# Sequence changes in a minibinder against a PadR-family transcriptional regulator

The target was an Acidobacterial-type PadR-family transcriptional regulator from Exiguobacterium.

Target sequence: MPRNDTIELGELTDSMFYILLALTEPRHGYLIMQFVEELTAGRMQIGPASMYTIIKKLVAAGLIHPLDGDGKKKSYLITDAGRDLLRDDVKRRQAIVEDARFILEGEGHV

Starting binder sequence: SNREEAIRLLRQAEELDRRRRVAVRKLRALEAAGMEGSPEYKRLRRQRERIEEQFDDLFDELMEVAQ

The two are predicted to dock like this:
């Protein structure tokens, strides 16, 4: 339940965030996992169960859609709604980082 | 049932992914050693590619069952 509530609030888990990044271009199942691992230099490794669950949720939420798999592996691609949510989540993450940096680096310069 | 089939397919996908990670670790070690041309590197790359193909076929089946 918490993950569905997160999407409705315009928030992405880290795994959802990286899977959406991977699907800004068409990718089939294994390439999604490979892309995320390479992009993050190994910091994020998405397993098959997580990928299965997340892809189901993202399709159901209209954030990605499957592409034709006739004679090819089934690929997925981000929708316009998915791109908008991704952009909004980037802004949310930037604000969080700025808040933390203000405290940690500035020690409340007043 | 579709749920039981999805669980079975997920277990197989997890096993394929574990085998792939072993191959990738070995490939990365050989790359760090400058041995991309070695027979062992080529064998491991083909093994990894075969596992990836099996995974993609299995994952496609899994997503069909889940519909």
């Amino acid at each position: 339940m918490p993950r569905n509530d997160t999407i409705e609030l315009g928030e992405l888990t880290d795994s959802m965030f990286y899977i959406l990044l991977a699907l800004t271009e068409p990718r089939h199942g294994y390439l999604i996992m490979q892309f995320v691992e390479e992009l993050t230099a190994g910091r994020m490794q998405i397993g098959p169960a997580s990928m299965y669950t997340i892809i189901k949720k993202l399709v159901a939420a209209g954030l990605i859609h499957p592409l034709d798999g006739d004679g090819k592996k089934k690929s997925y691609l981000i929708t316009d709604a998915g791109r908008d949510l991704l952009r909004d989540d980037v802004k949310r993450r930037q604000a969080i980082v700025e808040d933390a940096r203000f405290i940690l680096e500035g020690e409340g310069h007043v | 049932s579709n749920r039981e089939e999805a669980i079975r397919l997920l277990r197989q996908a997890e096993e394929l992914d574990r085998r792939r990670r072993v191959a990738v670790r070995k490939l990365r070690a050989l790359e760090a050693a400058g041995m991309e041309g070695s027979p062992e590197y080529k064998r491991l790359r083909r093994q990894r590619e075969r596992i990836e193909e099996q995974f993609d076929d299995l994952f496609d089946e899994l997503m069909e069952v889940a519909q």

All structures and changes in binding described here were predicted by computation, and none was measured.

## F55M/F59Y

Introducing F55M/F59Y into the binder's second helix was predicted to weaken binding. F55 had rested against target Y30, M33, P48 and M51, whereas methionine reached only Y30 and M33. Y59 shifted toward target Y30, M33 and P48, giving up Y52 and I55. The two phenylalanines probably covered this largely nonpolar surface better, and the starting design remained the parent.

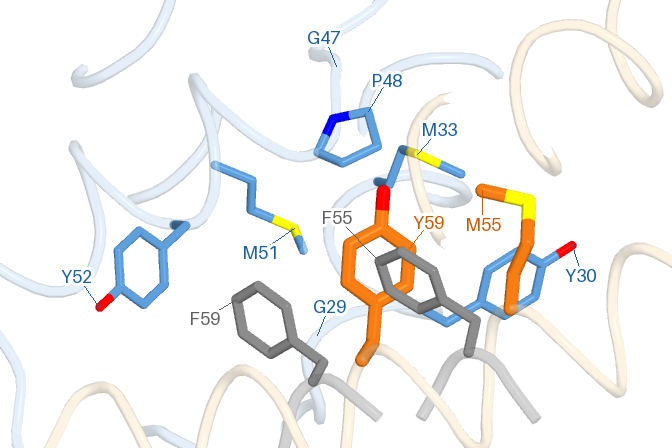
F55M/F59Y near target Y30, M33, P48, M51 and Y52, with old side chains in gray, new ones in orange and target residues in blue. Dashes in these pictures mark polar contacts in a single prediction; some don't hold up in repeat predictions, and the text doesn't count them.

## E14L/R21I/R28H

Predicted affinity decreased with E14L/R21I/R28H, all in the first helix. Leucine preserved the contact with target P48, but I21 and H28 could not replace the salt bridges that the binder's arginines had made to target E37. Losing this charge pairing may have contributed.

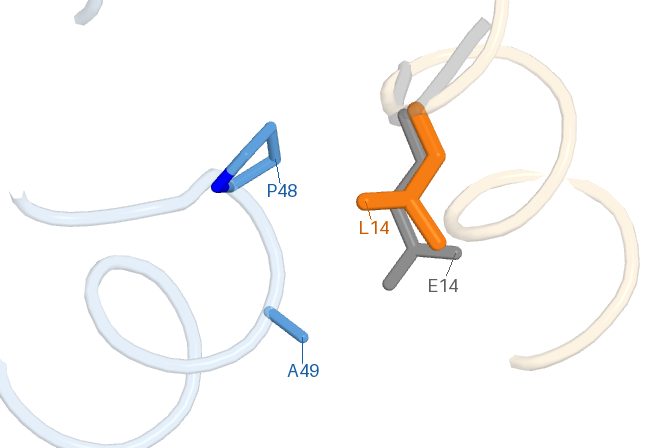
E14L beside target P48 and A49.

## E52A/D56V/M63F

The E52A/D56V/M63F mutant was predicted to bind far more weakly. Binder D56 had hydrogen-bonded to target H28 and the Y30 backbone and formed a salt bridge with K73. Valine, which has no polar side-chain atoms, merely lay against H28. Binder A52 still touched target Y30, and F63 added target Y76, but binder F59 lost its hold on target Y52 and I55.

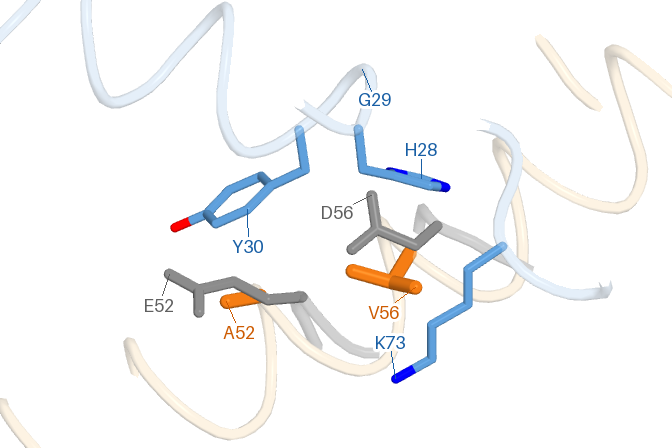
D56V and E52A with target H28, G29, Y30 and K73.

## R20K/F59M

R20K/F59M lowered predicted affinity. Lysine retained the hydrogen bond and packing with target Y30 but not the salt bridge to E37. M59 stayed against target M51 and Y52 while losing G29 and I55, suggesting that a flexible chain filled this site less fully than a ring.

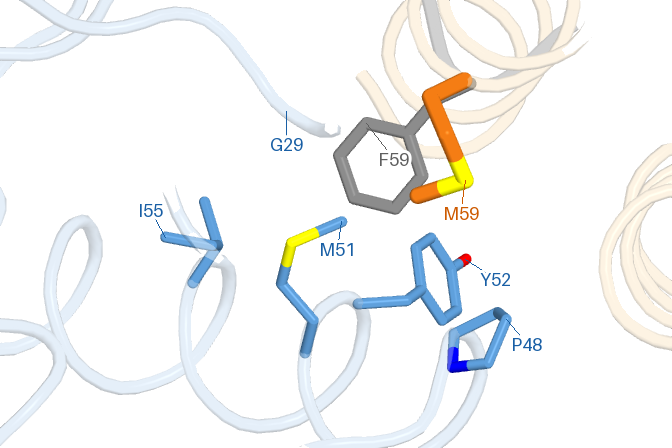
F59M among target G29, P48, M51, Y52 and I55.

## R20M/L62Y

Binding was also predicted to weaken with R20M/L62Y. Methionine lay along target Y30 but could reproduce neither arginine's hydrogen bond to it nor the salt bridge to E37. Y62 contacted target Y52, as leucine had. New hydrogen bonds elsewhere, including one from binder D17 to target Y30, evidently did not compensate.

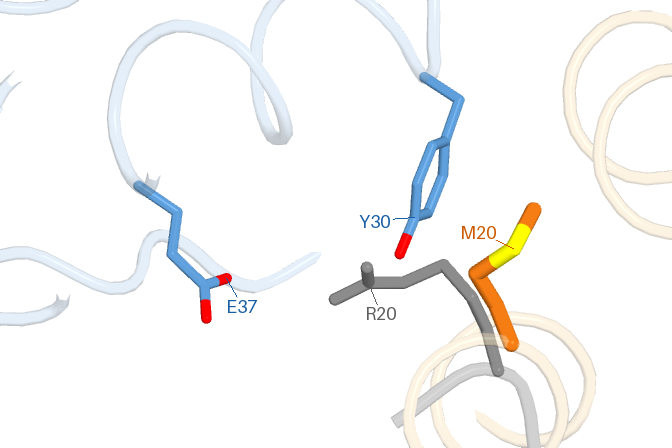
R20M near target Y30 and E37.

## R20K/E53P/F55R

R20K/E53P/F55R caused a large decrease in predicted affinity. R55 made no stable contact with the nonpolar target patch that phenylalanine had covered, and K20 kept the salt bridge to target E37 but left Y30. Binder position 53 had no lasting contact in either form, although proline may have distorted the second helix. Consistent with this, binder D56 lost its hydrogen bond to the target backbone.

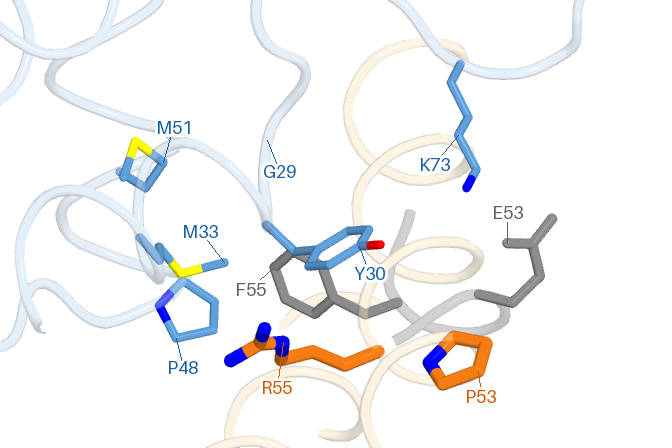
F55R and E53P with target Y30, M33, P48, M51 and K73.

## L10M/E52A/D57I

L10M/E52A/D57I was predicted to strengthen binding. In the first helix, the longer methionine kept leucine's contacts with target A49 and Y52 and also reached P48. Binder A52 touched target Y30 as glutamate had, while position 57 stayed off the interface. Broader nonpolar coverage by M10 was a plausible cause, but no change was tested alone. This mutant became the parent.

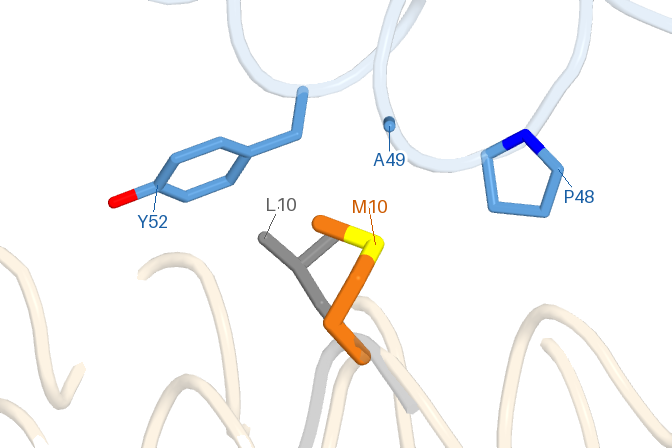
L10M against target P48, A49 and Y52.

## R20H/F59D/M63L

Relative to the new parent, R20H/F59D/M63L decreased predicted affinity. H20 hydrogen-bonded to target Y30 but lost the E37 salt bridge. D59 gained a hydrogen bond to target Y52 while abandoning M51 and I55, and L63 exchanged target I55 for K56. The added polar contacts apparently did not repay the loss of nonpolar packing and charge pairing.

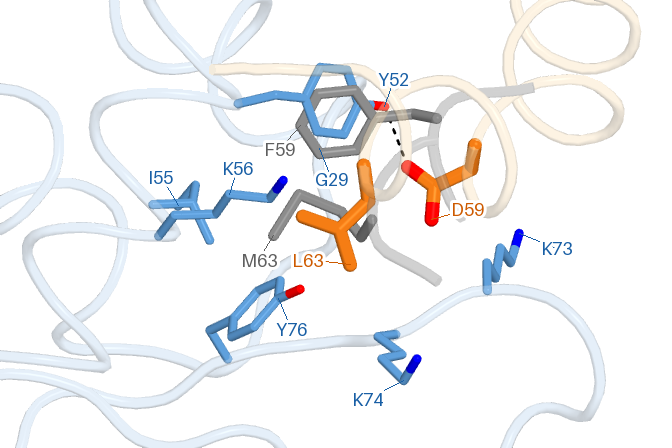
F59D/M63L near target Y52, I55, K56 and K73.

## R28M/F59M

Predicted affinity fell sharply with R28M/F59M. Binder R28 had no persistent target contact in this parent, and neither did methionine. M59 kept target M51 and Y52 but again lost I55. These small differences did not explain the size of the decrease.

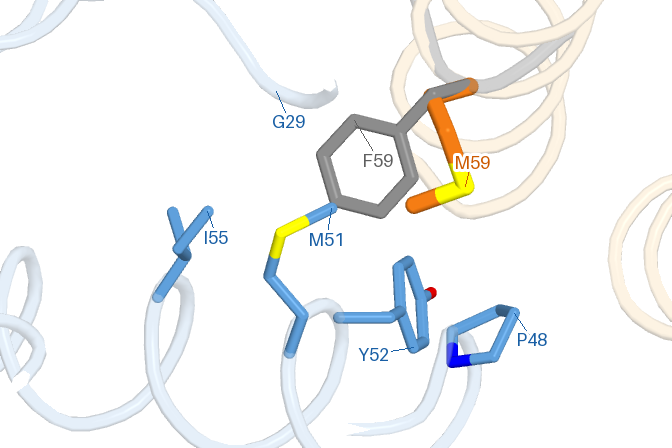
F59M with target G29, P48, M51, Y52 and I55.

## A52L/D56A

A52L/D56A was predicted to weaken binding greatly. A56 remained near target Y30 and K73 but could not hydrogen-bond to H28 or the Y30 backbone. Despite its greater size, binder L52 only grazed target Y30 and Q34. Binder R20 also lost contact with target Y30, and binder F55 with target M51, suggesting a wider loosening of the interface.

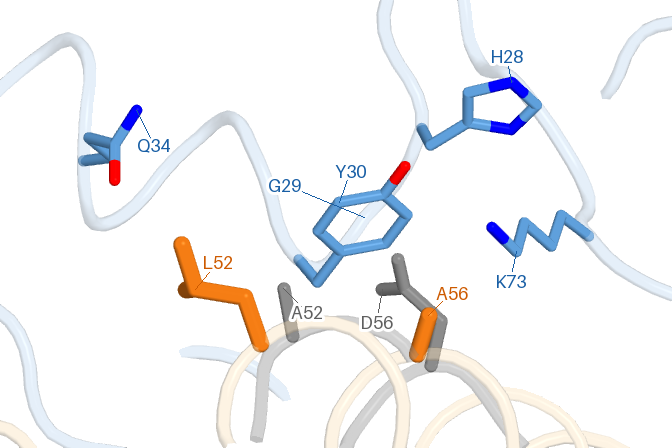
A52L/D56A beside target H28, Y30, Q34 and K73.

## E14R/R21Y/R28A

The E14R/R21Y/R28A mutant had lower predicted affinity. In this parent, binder R21 had hydrogen-bonded to Q45 in a target loop, which tyrosine only brushed. R14 made marginal contact with target P48 and A49, and binder position 28 remained out of contact. The larger side chains at 14 and 21 thus engaged the target less.

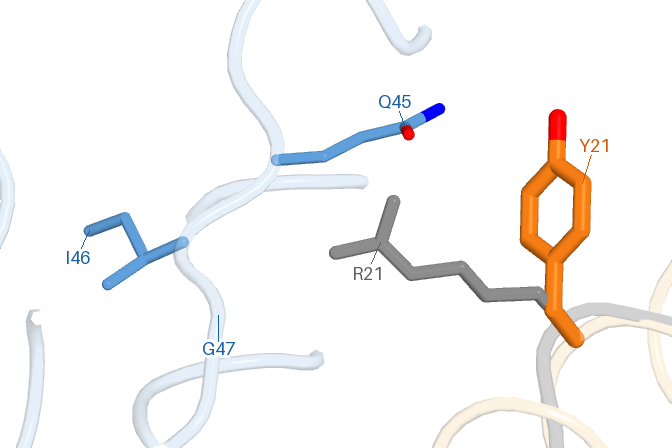
R21Y near target Q45, I46 and G47.

## R20F/D56G/L62I

A large loss of predicted affinity followed R20F/D56G/L62I. Glycine removed the hydrogen bonds from binder position 56 and may also have destabilized the helix. F20 lay against target Y30 without the salt bridge to E37, although binder R21 took up that pairing. I62 preserved the contact with target Y52.

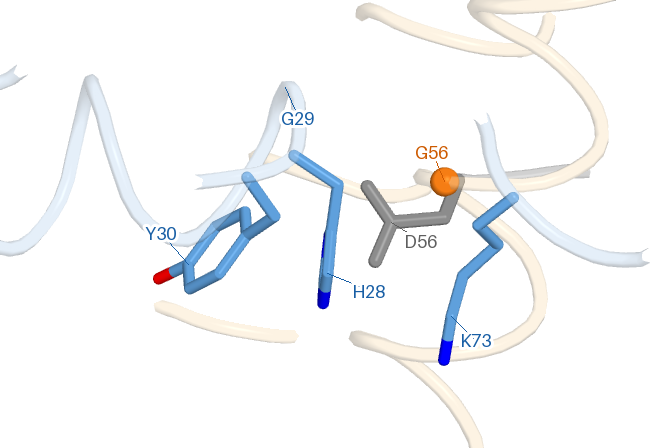
D56G with target H28, G29, Y30 and K73.

## R20I/R21H/D56S

R20I/R21H/D56S was predicted to weaken binding. Serine kept the hydrogen bonds to target H28 and the Y30 backbone, which may explain why the decrease was smaller than with valine, alanine or glycine there, although the accompanying changes differed. I20 touched target Y30 but lost the E37 salt bridge, and H21 hydrogen-bonded to target E37 in place of Q45.

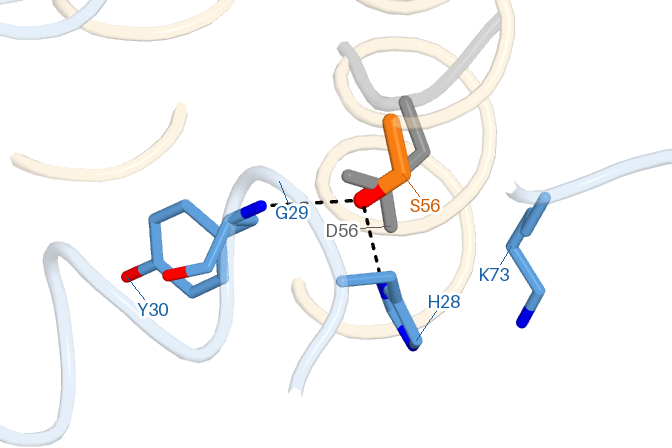
D56S with target H28, G29, Y30 and K73.

## M10L/D60S/M63I

With M10L/D60S/M63I, predicted affinity decreased. The restored leucine contacted target P48 and A49 but missed Y52. S60 maintained the hydrogen bond to the backbone of target K74 but lost K73, and lacked a negative charge to complement these lysines. I63 touched target Y52 and I55, as methionine had.

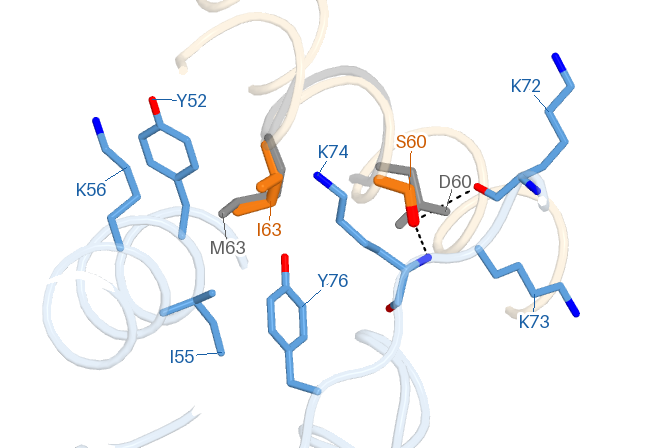
D60S/M63I near target Y52, I55, K73 and K74.

## A52H/F55P/D56E

A52H/F55P/D56E was predicted to weaken binding severely. The complex could not be modelled reliably, so no new contacts could be assigned. All of the replaced residues had touched target Y30, and proline probably disrupted the second helix while also removing the ring at binder position 55.

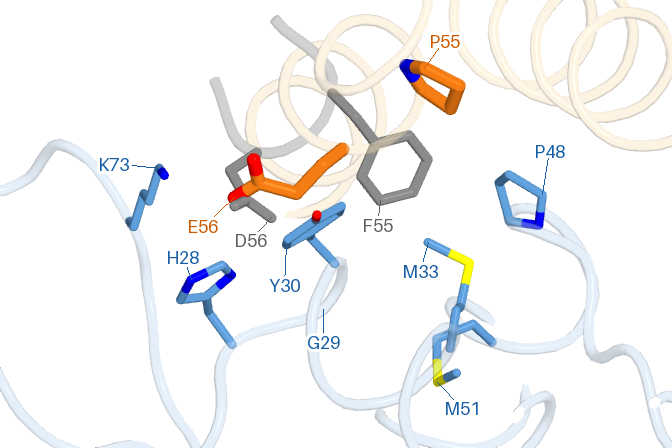
F55P and D56E with target H28, Y30, M33, P48, M51 and K73.

## A52G/F59L/Q67E

A52G/F59L/Q67E reduced predicted affinity. Binder G52 scarcely reached target Y30, and the smaller L59 kept target Y52 but lost M51 and I55. At the binder's C terminus, E67 formed a salt bridge with target K74, but binder E64 lost its own, so the pairing was only relocated.

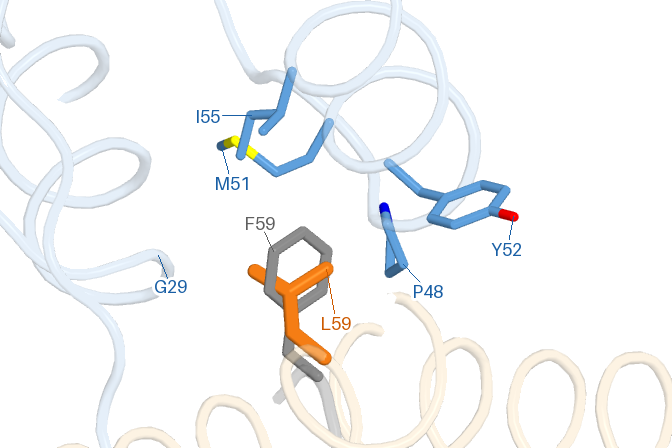
F59L among target P48, M51, Y52 and I55.

## R20Y/D60E/M63Y

Much weaker binding was predicted for R20Y/D60E/M63Y. Y20 stayed against target Y30 and traded the E37 salt bridge for a hydrogen bond to Q34. E60 kept its bond to the backbone of target K74 but lost K73. Y63 made only glancing contacts where methionine had settled against target Y52 and I55, suggesting that the rigid ring fitted poorly.

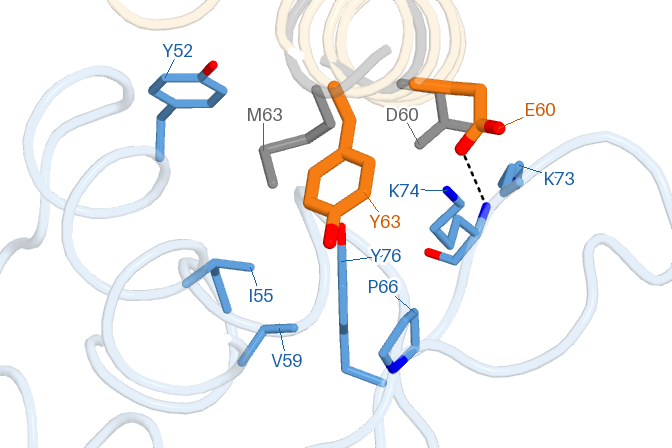
D60E/M63Y near target Y52, I55, K73, K74 and Y76.

## A13L/A66S

Predicted affinity increased with A13L/A66S. Leucine offered a larger nonpolar surface to target P48, although neighboring binder E14 lost its contact there. Near the end of the second helix, serine stayed against target Y52 and added a hydrogen bond that alanine's side chain could not make. Either change could have produced the gain, and both were kept.

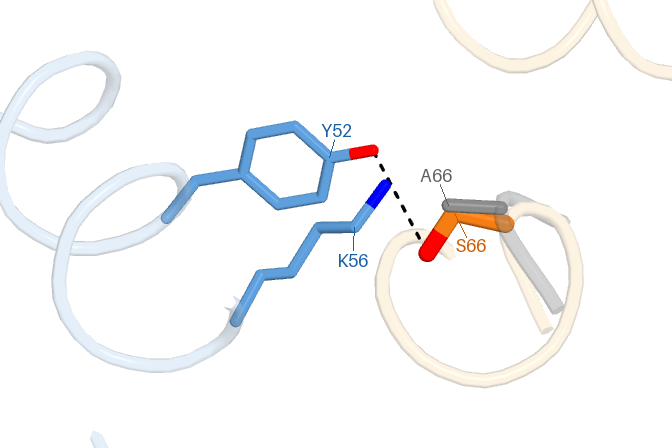
A66S beside target Y52 and K56.

## Final design and interface preferences

The best design carried L10M/A13L/E52A/D57I/A66S. It had a confidently modelled interface and was predicted to bind far more strongly than the starting binder.

Final binder sequence: SNREEAIRLMRQLEELDRRRRVAVRKLRALEAAGMEGSPEYKRLRRQRERIAEQFDILFDELMEVSQ

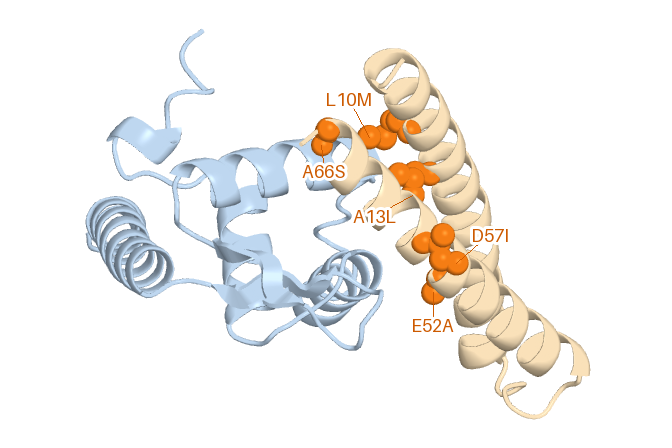
The final complex, with the target in pale blue, the binder in pale orange and side chains that differ from the start as orange spheres.

Because changes were always combined, preferences at single positions were inferred. The predictions favored a nonpolar core, with binder F55 against target Y30, M33, P48 and M51, and binder F59 against target M51 and Y52. Binder M10 and L13 extended this coverage over target P48, while L62, M63 and the small polar S66 gathered around target Y52.

Around that core, the predictions favored short acidic side chains at binder positions 56 and 60, with D56 bonding to target H28, K73 and the Y30 backbone, and D60 to the target K74 backbone. They also favored arginine at 20, spanning target Y30 and E37, and alanine at 52. Mutants were disfavored when they replaced either core phenylalanine or R20, removed the hydrogen bonds at 56, placed an aromatic ring at 63, or put proline or glycine in the second helix.